# Substitutions in a nanobody designed against an Actinomycetospora ester cyclase

The site on this Actinomycetospora ester cyclase poses a mixed chemical problem. Leucine, methionine and aromatic side chains lie among loops bearing acidic residues and exposed backbone, so a binder must cover nonpolar surface without leaving polar groups unpaired. All structures and binding effects were computed rather than measured.

Target sequence: MTIRDDIEKGTALYNKGDVDGFCSYYGPETVLTTPDGRFEGLQNIRPYVQSLYDAFPSGGVSVGRYRENGDLYFGEFTVQGVNTGPLAMPDGSQLPATHRSVEVAAVEVARAENGRIVEHRMVWDNMAFLSQLGLVPES

Starting nanobody: EVQLVESGGGLVQAGGSLGLSCSASGLTLRYYIVGWYRQAPGKQREFVARIINSDNINYADTVKGRFTISRDNAKNTVYLQMNSLKPEDTAVYYCSSGRLFGPSYWGQGTLVTVSS

Predicted structure:
Amino acid sequence: MTIRDDIEKGTALYNKGDVDGFCSYYGPETVLTTPDGRFEGLQNIRPYVQSLYDAFPSGGVSVGRYRENGDLYFGEFTVQGVNTGPLAMPDGSQLPATHRSVEVAAVEVARAENGRIVEHRMVWDNMAFLSQLGLVPES
Amino acid sequence: EVQLVESGGGLVQAGGSLGLSCSASGLTLRYYIVGWYRQAPGKQREFVARIINSDNINYADTVKGRFTISRDNAKNTVYLQMNSLKPEDTAVYYCSSGRLFGPSYWGQGTLVTVSS
């Protein structure tokens, strides 16, 4: 078993809308960090991941080049899709779908312990993502 | 550490005006969605106003035409100008901030009392 195998399988499950399957590669206290925030524990990660799929129900994640050494994984991925579902707002409400296309290139770092990913950091140009949706806060 | 601090609350007569401020430390509000919410005694907290950018500003129906949200990026502050105040506007007003898909941050609230 490798971290790359888990990333590939989890990505495939996410793309099918199986958020529980994707999250099964995490431990109960995993920390996921993305440009959207820091999510500590499965109880916070799962709703966040679900909200991403709800907004982009085709999934659209493609993994790319990677390097793995010991318990650390570094990789590239892209997200490509159309926003056809509701957008989760920080206040718990939703914005209607924009029906706009996004394409975002990202990098990720994952660290595993005892067969589970315990730290996962994703980085992408969030201003470009928001600009493609027409939702840049500072405009 | 992220802190949002509301100010400007107080006692005002019906028909009057009051301006609220939300100042932030630990984050740059220009990159965040900022909203105002209020909670009257014995009631659920309700949405008042939200600003994403100049093209995406929303108000609750009960305050449209009377309240205006605005942002001053140089001061890292968001404002709520409240005009034509009614006794029904009496509440603790809260500032909230976050990013799309992200968690929210909340202030401690500022009390607005509108006397008849």

Numbering is sequential along each chain, with no antibody scheme applied. Initially, binder F101 in CDR3 sat among target D36, Y48, S51, L52, A55, L87 and F129, while binder Y37 and R50 engaged target D91. Each round modified the parent, meaning the best design so far.

## Round 1: R30E/G98Q

For the R30E/G98Q variant, predicted affinity fell sharply. In the parent, CDR1 residue R30 shared a backbone hydrogen bond with target E138, and CDR3 residue G98 grazed target P90. The variant could not be reliably positioned, so charge repulsion and crowding remained only possible causes.

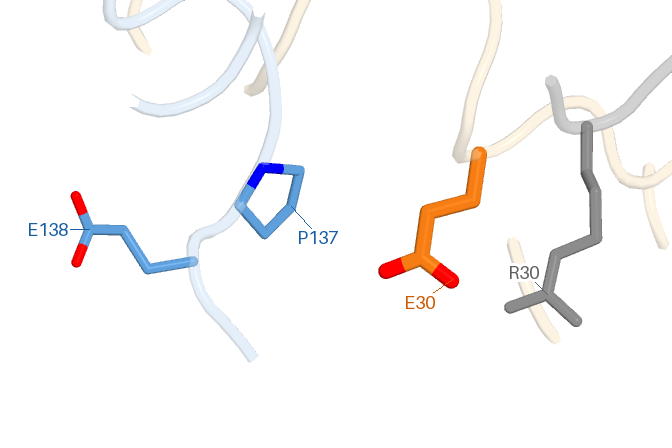
R30E is shown near target P137 and E138, with the old side chain gray, the new one orange and target residues blue. Dashes in these pictures mark polar contacts in a single prediction; the text follows the consensus of the predictions, so the two can differ.

## Round 2: R30K/I33V/I52F/R99S

With R30K/I33V/I52F/R99S, binding would probably be severely compromised. Binder I33 had rested against target M89, I52 had met L95 and L135, and R99 had hydrogen-bonded to the P35 backbone. No dependable complex emerged to show which change mattered.

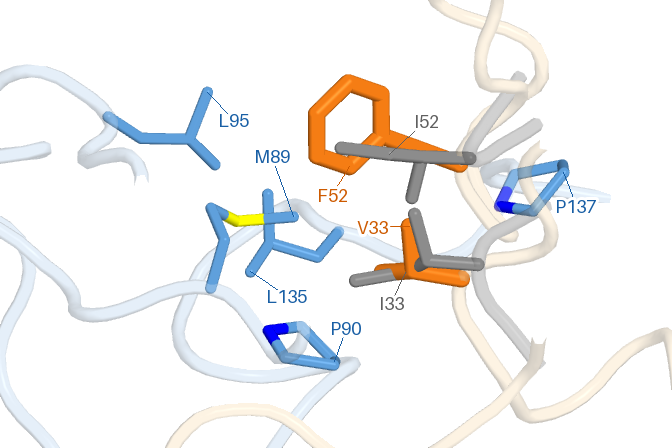
I52F and I33V are shown with target M89, P90, L95, L135 and P137.

## Round 3: R99M

All told, the R99M variant was predicted to bind no differently. Methionine gave up the hydrogen bond to target P35 and only brushed P35, D36, P90 and N126. That bond and the positive charge thus appeared dispensable, although the parent was retained.

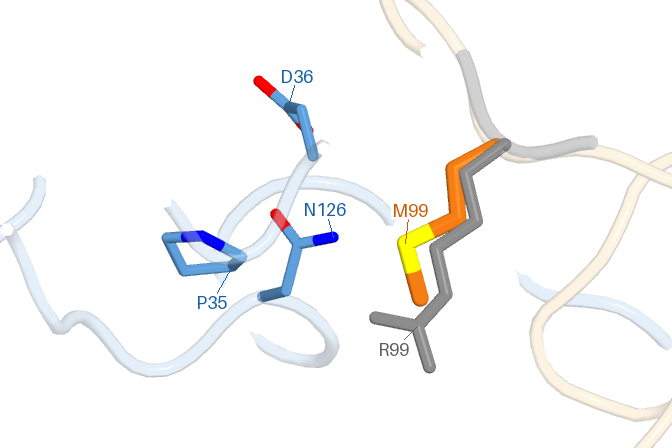
R99M is shown with target P35, D36 and N126.

## Round 4: S54N/R99Q/L100F/S104A

S54N/R99Q/L100F/S104A gave a better predicted binder. In CDR3, L100 had contacted target L87, whereas F100 also reached M89, L95, L130 and L135, a nonpolar patch well suited to an aromatic ring. Binder Q99 and A104 lost hydrogen bonds to the target backbone, though A104 stayed against P90, and N54 in CDR2 skimmed E138. Greater burial at position 100 was a plausible but untested explanation. All four substitutions were carried forward.

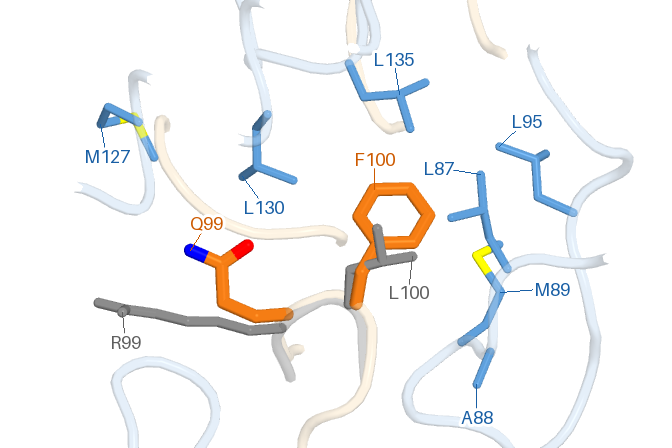
L100F and R99Q are shown with target L87, M89, L95, M127, L130 and L135.

## Round 5: R30Q/N54V/F100M/F101R

Predicted affinity fell for R30Q/N54V/F100M/F101R. The nanobody shifted, and R101 exchanged the phenylalanine's largely nonpolar pocket and backbone bond with target A88 for a hydrogen bond to the P35 backbone. Binder M100 lost target L87 and L135, while V54 remained marginal. New contacts from binder Q30 and Y31 to target E138 and S139 apparently could not offset the lost aromatic packing.

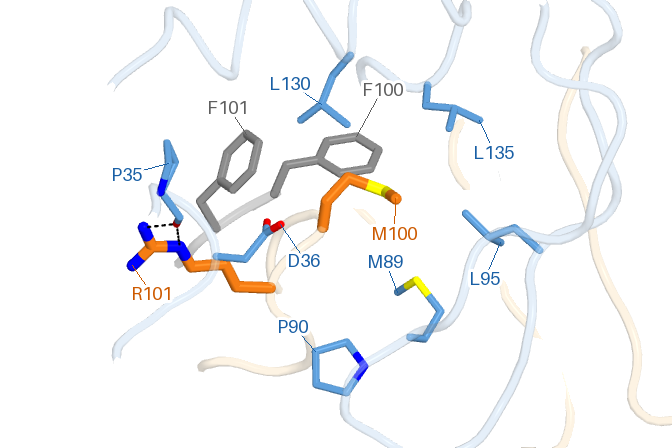
F101R and F100M are shown with target P35, M89, L95 and L130, with the old binder overlaid on the new pose.

## Round 6: R30P/Y32R/N53W/N54I

Binding would probably be unaffected by R30P/Y32R/N53W/N54I. In CDR2, W53 lay against target M127, L130 and V136, replacing a hydrogen bond to the V136 backbone. Binder P30, R32 and I54 made no lasting contact, and R50, I52 and F100 lost target S93, L95 and L87, respectively. Gains and losses may have cancelled, and the parent stayed.

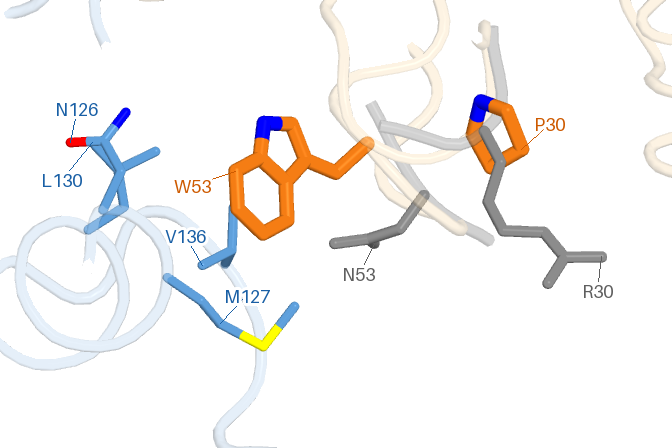
N53W and R30P are shown with target N126, M127, L130 and V136, with the old binder superimposed on the new pose.

## Round 7: D55G

Overall, the D55G variant was predicted to bind more strongly. Neither residue at this CDR2 position made steady contact with the target. Neighbouring N54 gained target L135, while binder N53, F100 and F101 lost packing against P137, L130 and A88, respectively. These contacts did not explain the gain, but glycine may have eased the loop's turn or removed an unhelpful charge. D55G was kept.

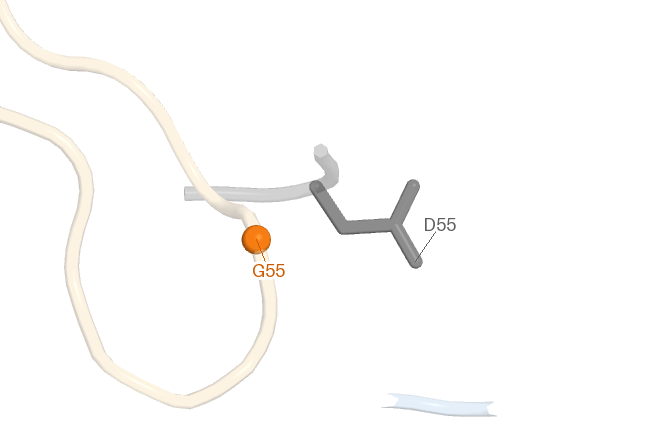
D55G is shown with the old binder overlaid on the new pose and no target residue close enough to draw.

## Round 8: Y31V/R50H/Q99I/G102S

Y31V/R50H/Q99I/G102S yielded a much worse predicted binder. R50 had formed a salt bridge with target D91, hydrogen-bonded to S93 and leaned on M89, whereas the shorter, mostly neutral histidine only grazed M89. Binder V31 kept target M127, and I99 and S102 both gained contact with D36. The lost salt bridge was a likely contributor, though it was not tested separately.

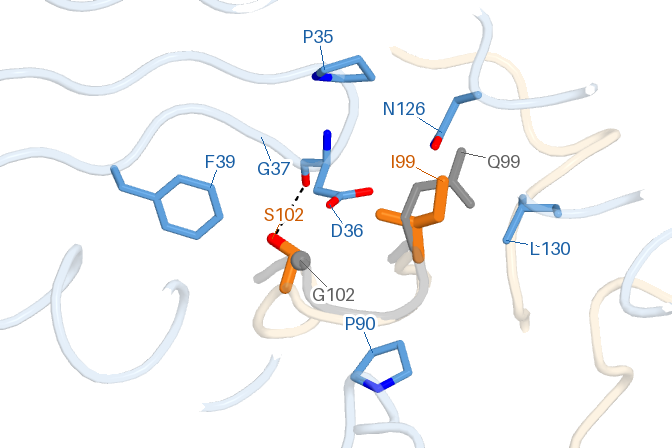
Q99I and G102S are shown with target P35, D36, G37, F39 and P90.

## Round 9: N56I

For N56I, predicted affinity stayed level. Neither asparagine nor isoleucine at this CDR2 position engaged the target, so the added hydrophobic surface presumably had no partner. The parent was unchanged.

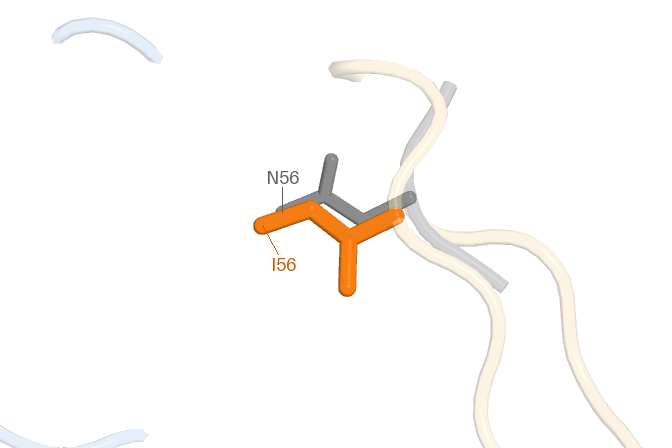
N56I is shown with no target residue within drawing range.

## Round 10: T28R

T28R would probably leave binding as it was. This CDR1 position had no sustained contact before or after, and the added positive charge found no salt bridge despite the site's acidic residues. It was not adopted.

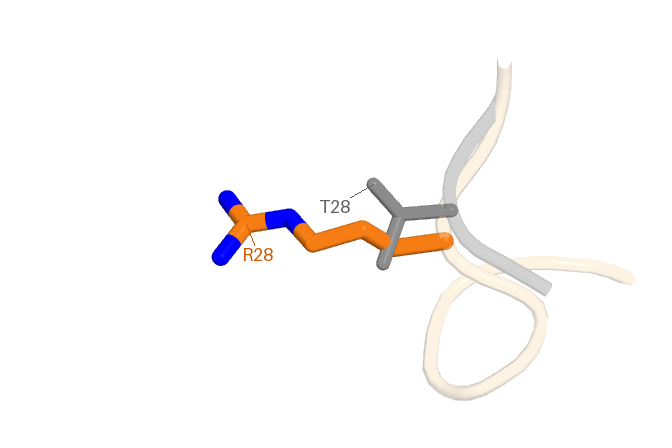
T28R is shown with no target residue near enough to appear.

## Round 11: G98A

The G98A variant was predicted to bind far more weakly. Alanine pressed against target P90, which glycine had only skimmed, and binder N53 gained packing with V136. More contact therefore did not mean a better fit. Even a methyl group may have crowded P90 or disfavored a CDR3 conformation open to glycine, consistent with the result for the G98Q combination.

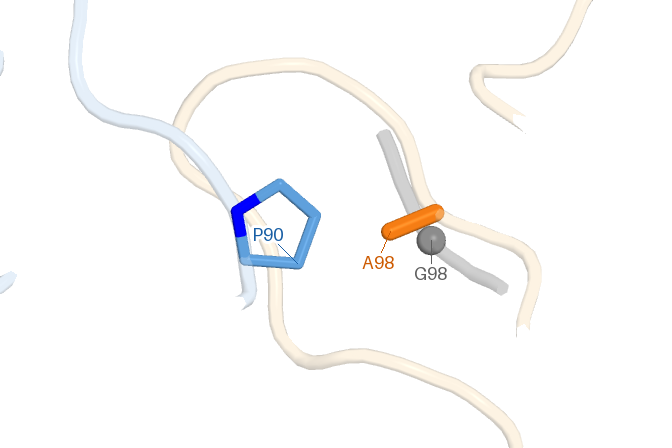
G98A is shown beside target P90.

## Round 12: I33F/N53I/F100I/P103Y

I33F/N53I/F100I/P103Y produced a far poorer predicted binder. I100 contacted target L87 and L130 but lost M89, L95 and L135, and Y103 lost the proline's contact with target F39. Binder F33 traded target P90 for L95, while I53 settled against L130, L135 and V136. Reduced CDR3 packing probably outweighed these additions, suggesting that shape mattered as well as hydrophobicity.

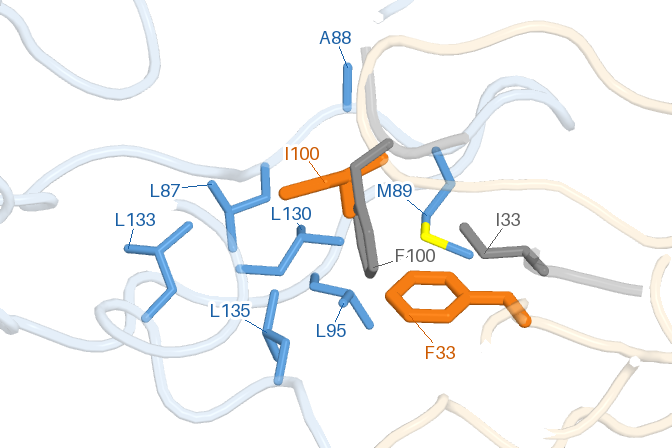
F100I and I33F are shown with target L87, M89, L95, L130 and L135.

## Round 13: N53P/N56I

Predicted affinity rose with N53P/N56I. N53 had loosely touched target L130, L135, V136 and P137, whereas P53 rested firmly on V136. Binder I56 again made no steady contact. Because N56I alone had been neutral in the same parent, the gain most likely came from proline, perhaps through nonpolar packing and a stiffer CDR2. Both substitutions were carried forward.

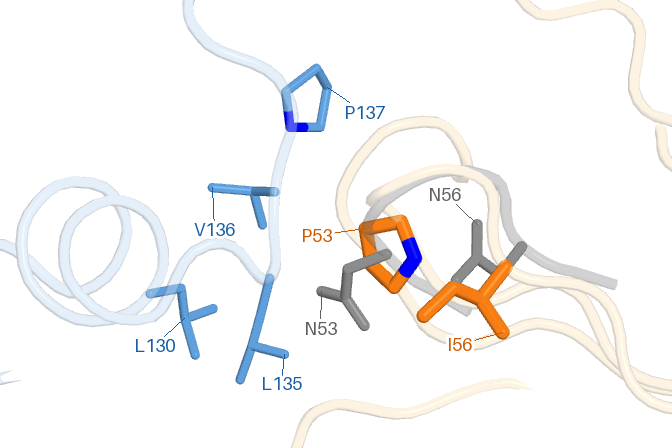
N53P and N56I are shown with target L130, L135, V136 and P137.

## Round 14: P53W/G98R/F100I/P103I

P53W/G98R/F100I/P103I would probably impair binding greatly. W53 spread over target L130, L135, V136 and P137, and I103 kept F39, but I100 retained only L87 and R98 pushed against M89 and P90. Backbone hydrogen bonds from binder N54 to target L135 and from F101 to A88 disappeared. Given the G98A result, the bulk at position 98 may alone have been enough.

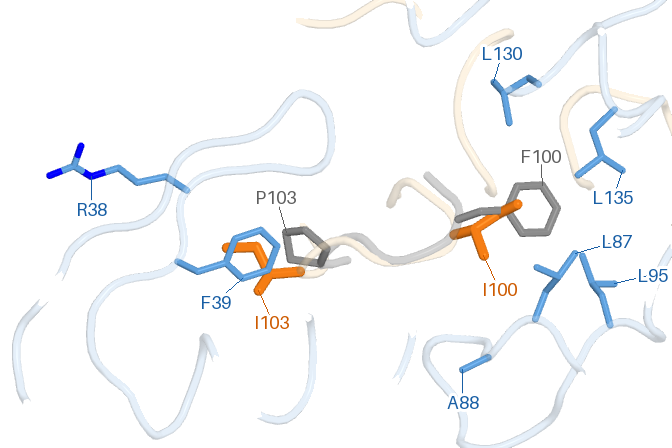
F100I and P103I are shown with target F39, L87, L95, L130 and L135.

## Round 15: Y31H/I33F/R50I/G102N

On the whole, Y31H/I33F/R50I/G102N was predicted to bind much more weakly. In the parent, Y31 met target M127 and P137, I33 met M89 and P90, and G102 lay close to D36, F39 and P90. R50I necessarily removed the salt bridge to target D91, but no trustworthy binding mode was found and the cause remained uncertain.

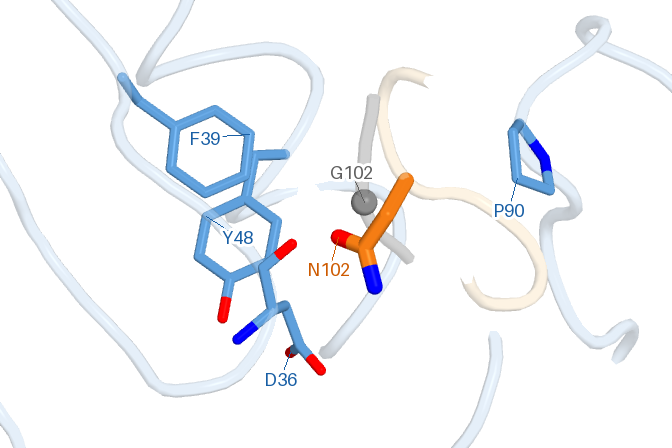
G102N is shown with target D36, F39, Y48 and P90, with the variant overlaid on the earlier design's pose.

## The final design

The best design came from round 13 and carried N53P/S54N/D55G/N56I/R99Q/L100F/S104A. It was predicted to bind far better than the starting nanobody, with a confidently modelled interface.

Final sequence: EVQLVESGGGLVQAGGSLGLSCSASGLTLRYYIVGWYRQAPGKQREFVARIIPNGIINYADTVKGRFTISRDNAKNTVYLQMNSLKPEDTAVYYCSSGQFFGPAYWGQGTLVTVSS

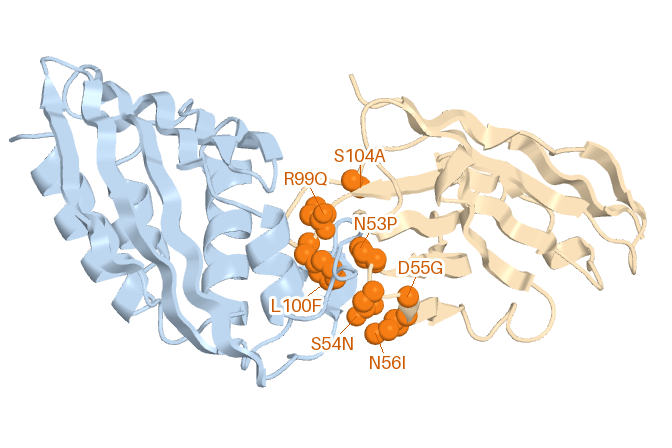
The final complex is shown with the target pale blue, the binder pale orange and side chains differing from the start as orange spheres.

## What the target wants from a binder

The predictions favored adjacent aromatic residues in CDR3: F100 across target L87, M89, L95, L130 and L135, and F101 in the pocket lined by Y48, L52 and F129. Binder I33 and P103 added compact nonpolar contacts with target M89 and F39, respectively. Target D91 was paired with the positive charge of binder R50 and a hydrogen bond from Y37. In CDR2, the models favored P53 against target V136 and a glycine at position 55, with N54 hydrogen-bonding to the backbone of target G134 and L135.

The clearest thing to avoid was a side chain at binder position 98, where even alanine was predicted to be very costly. Replacing R50, F100 or F101 also accompanied weaker predicted binding, though always alongside other substitutions. Binder positions 28, 56 and 99 tolerated the single changes tried, with no predicted gain.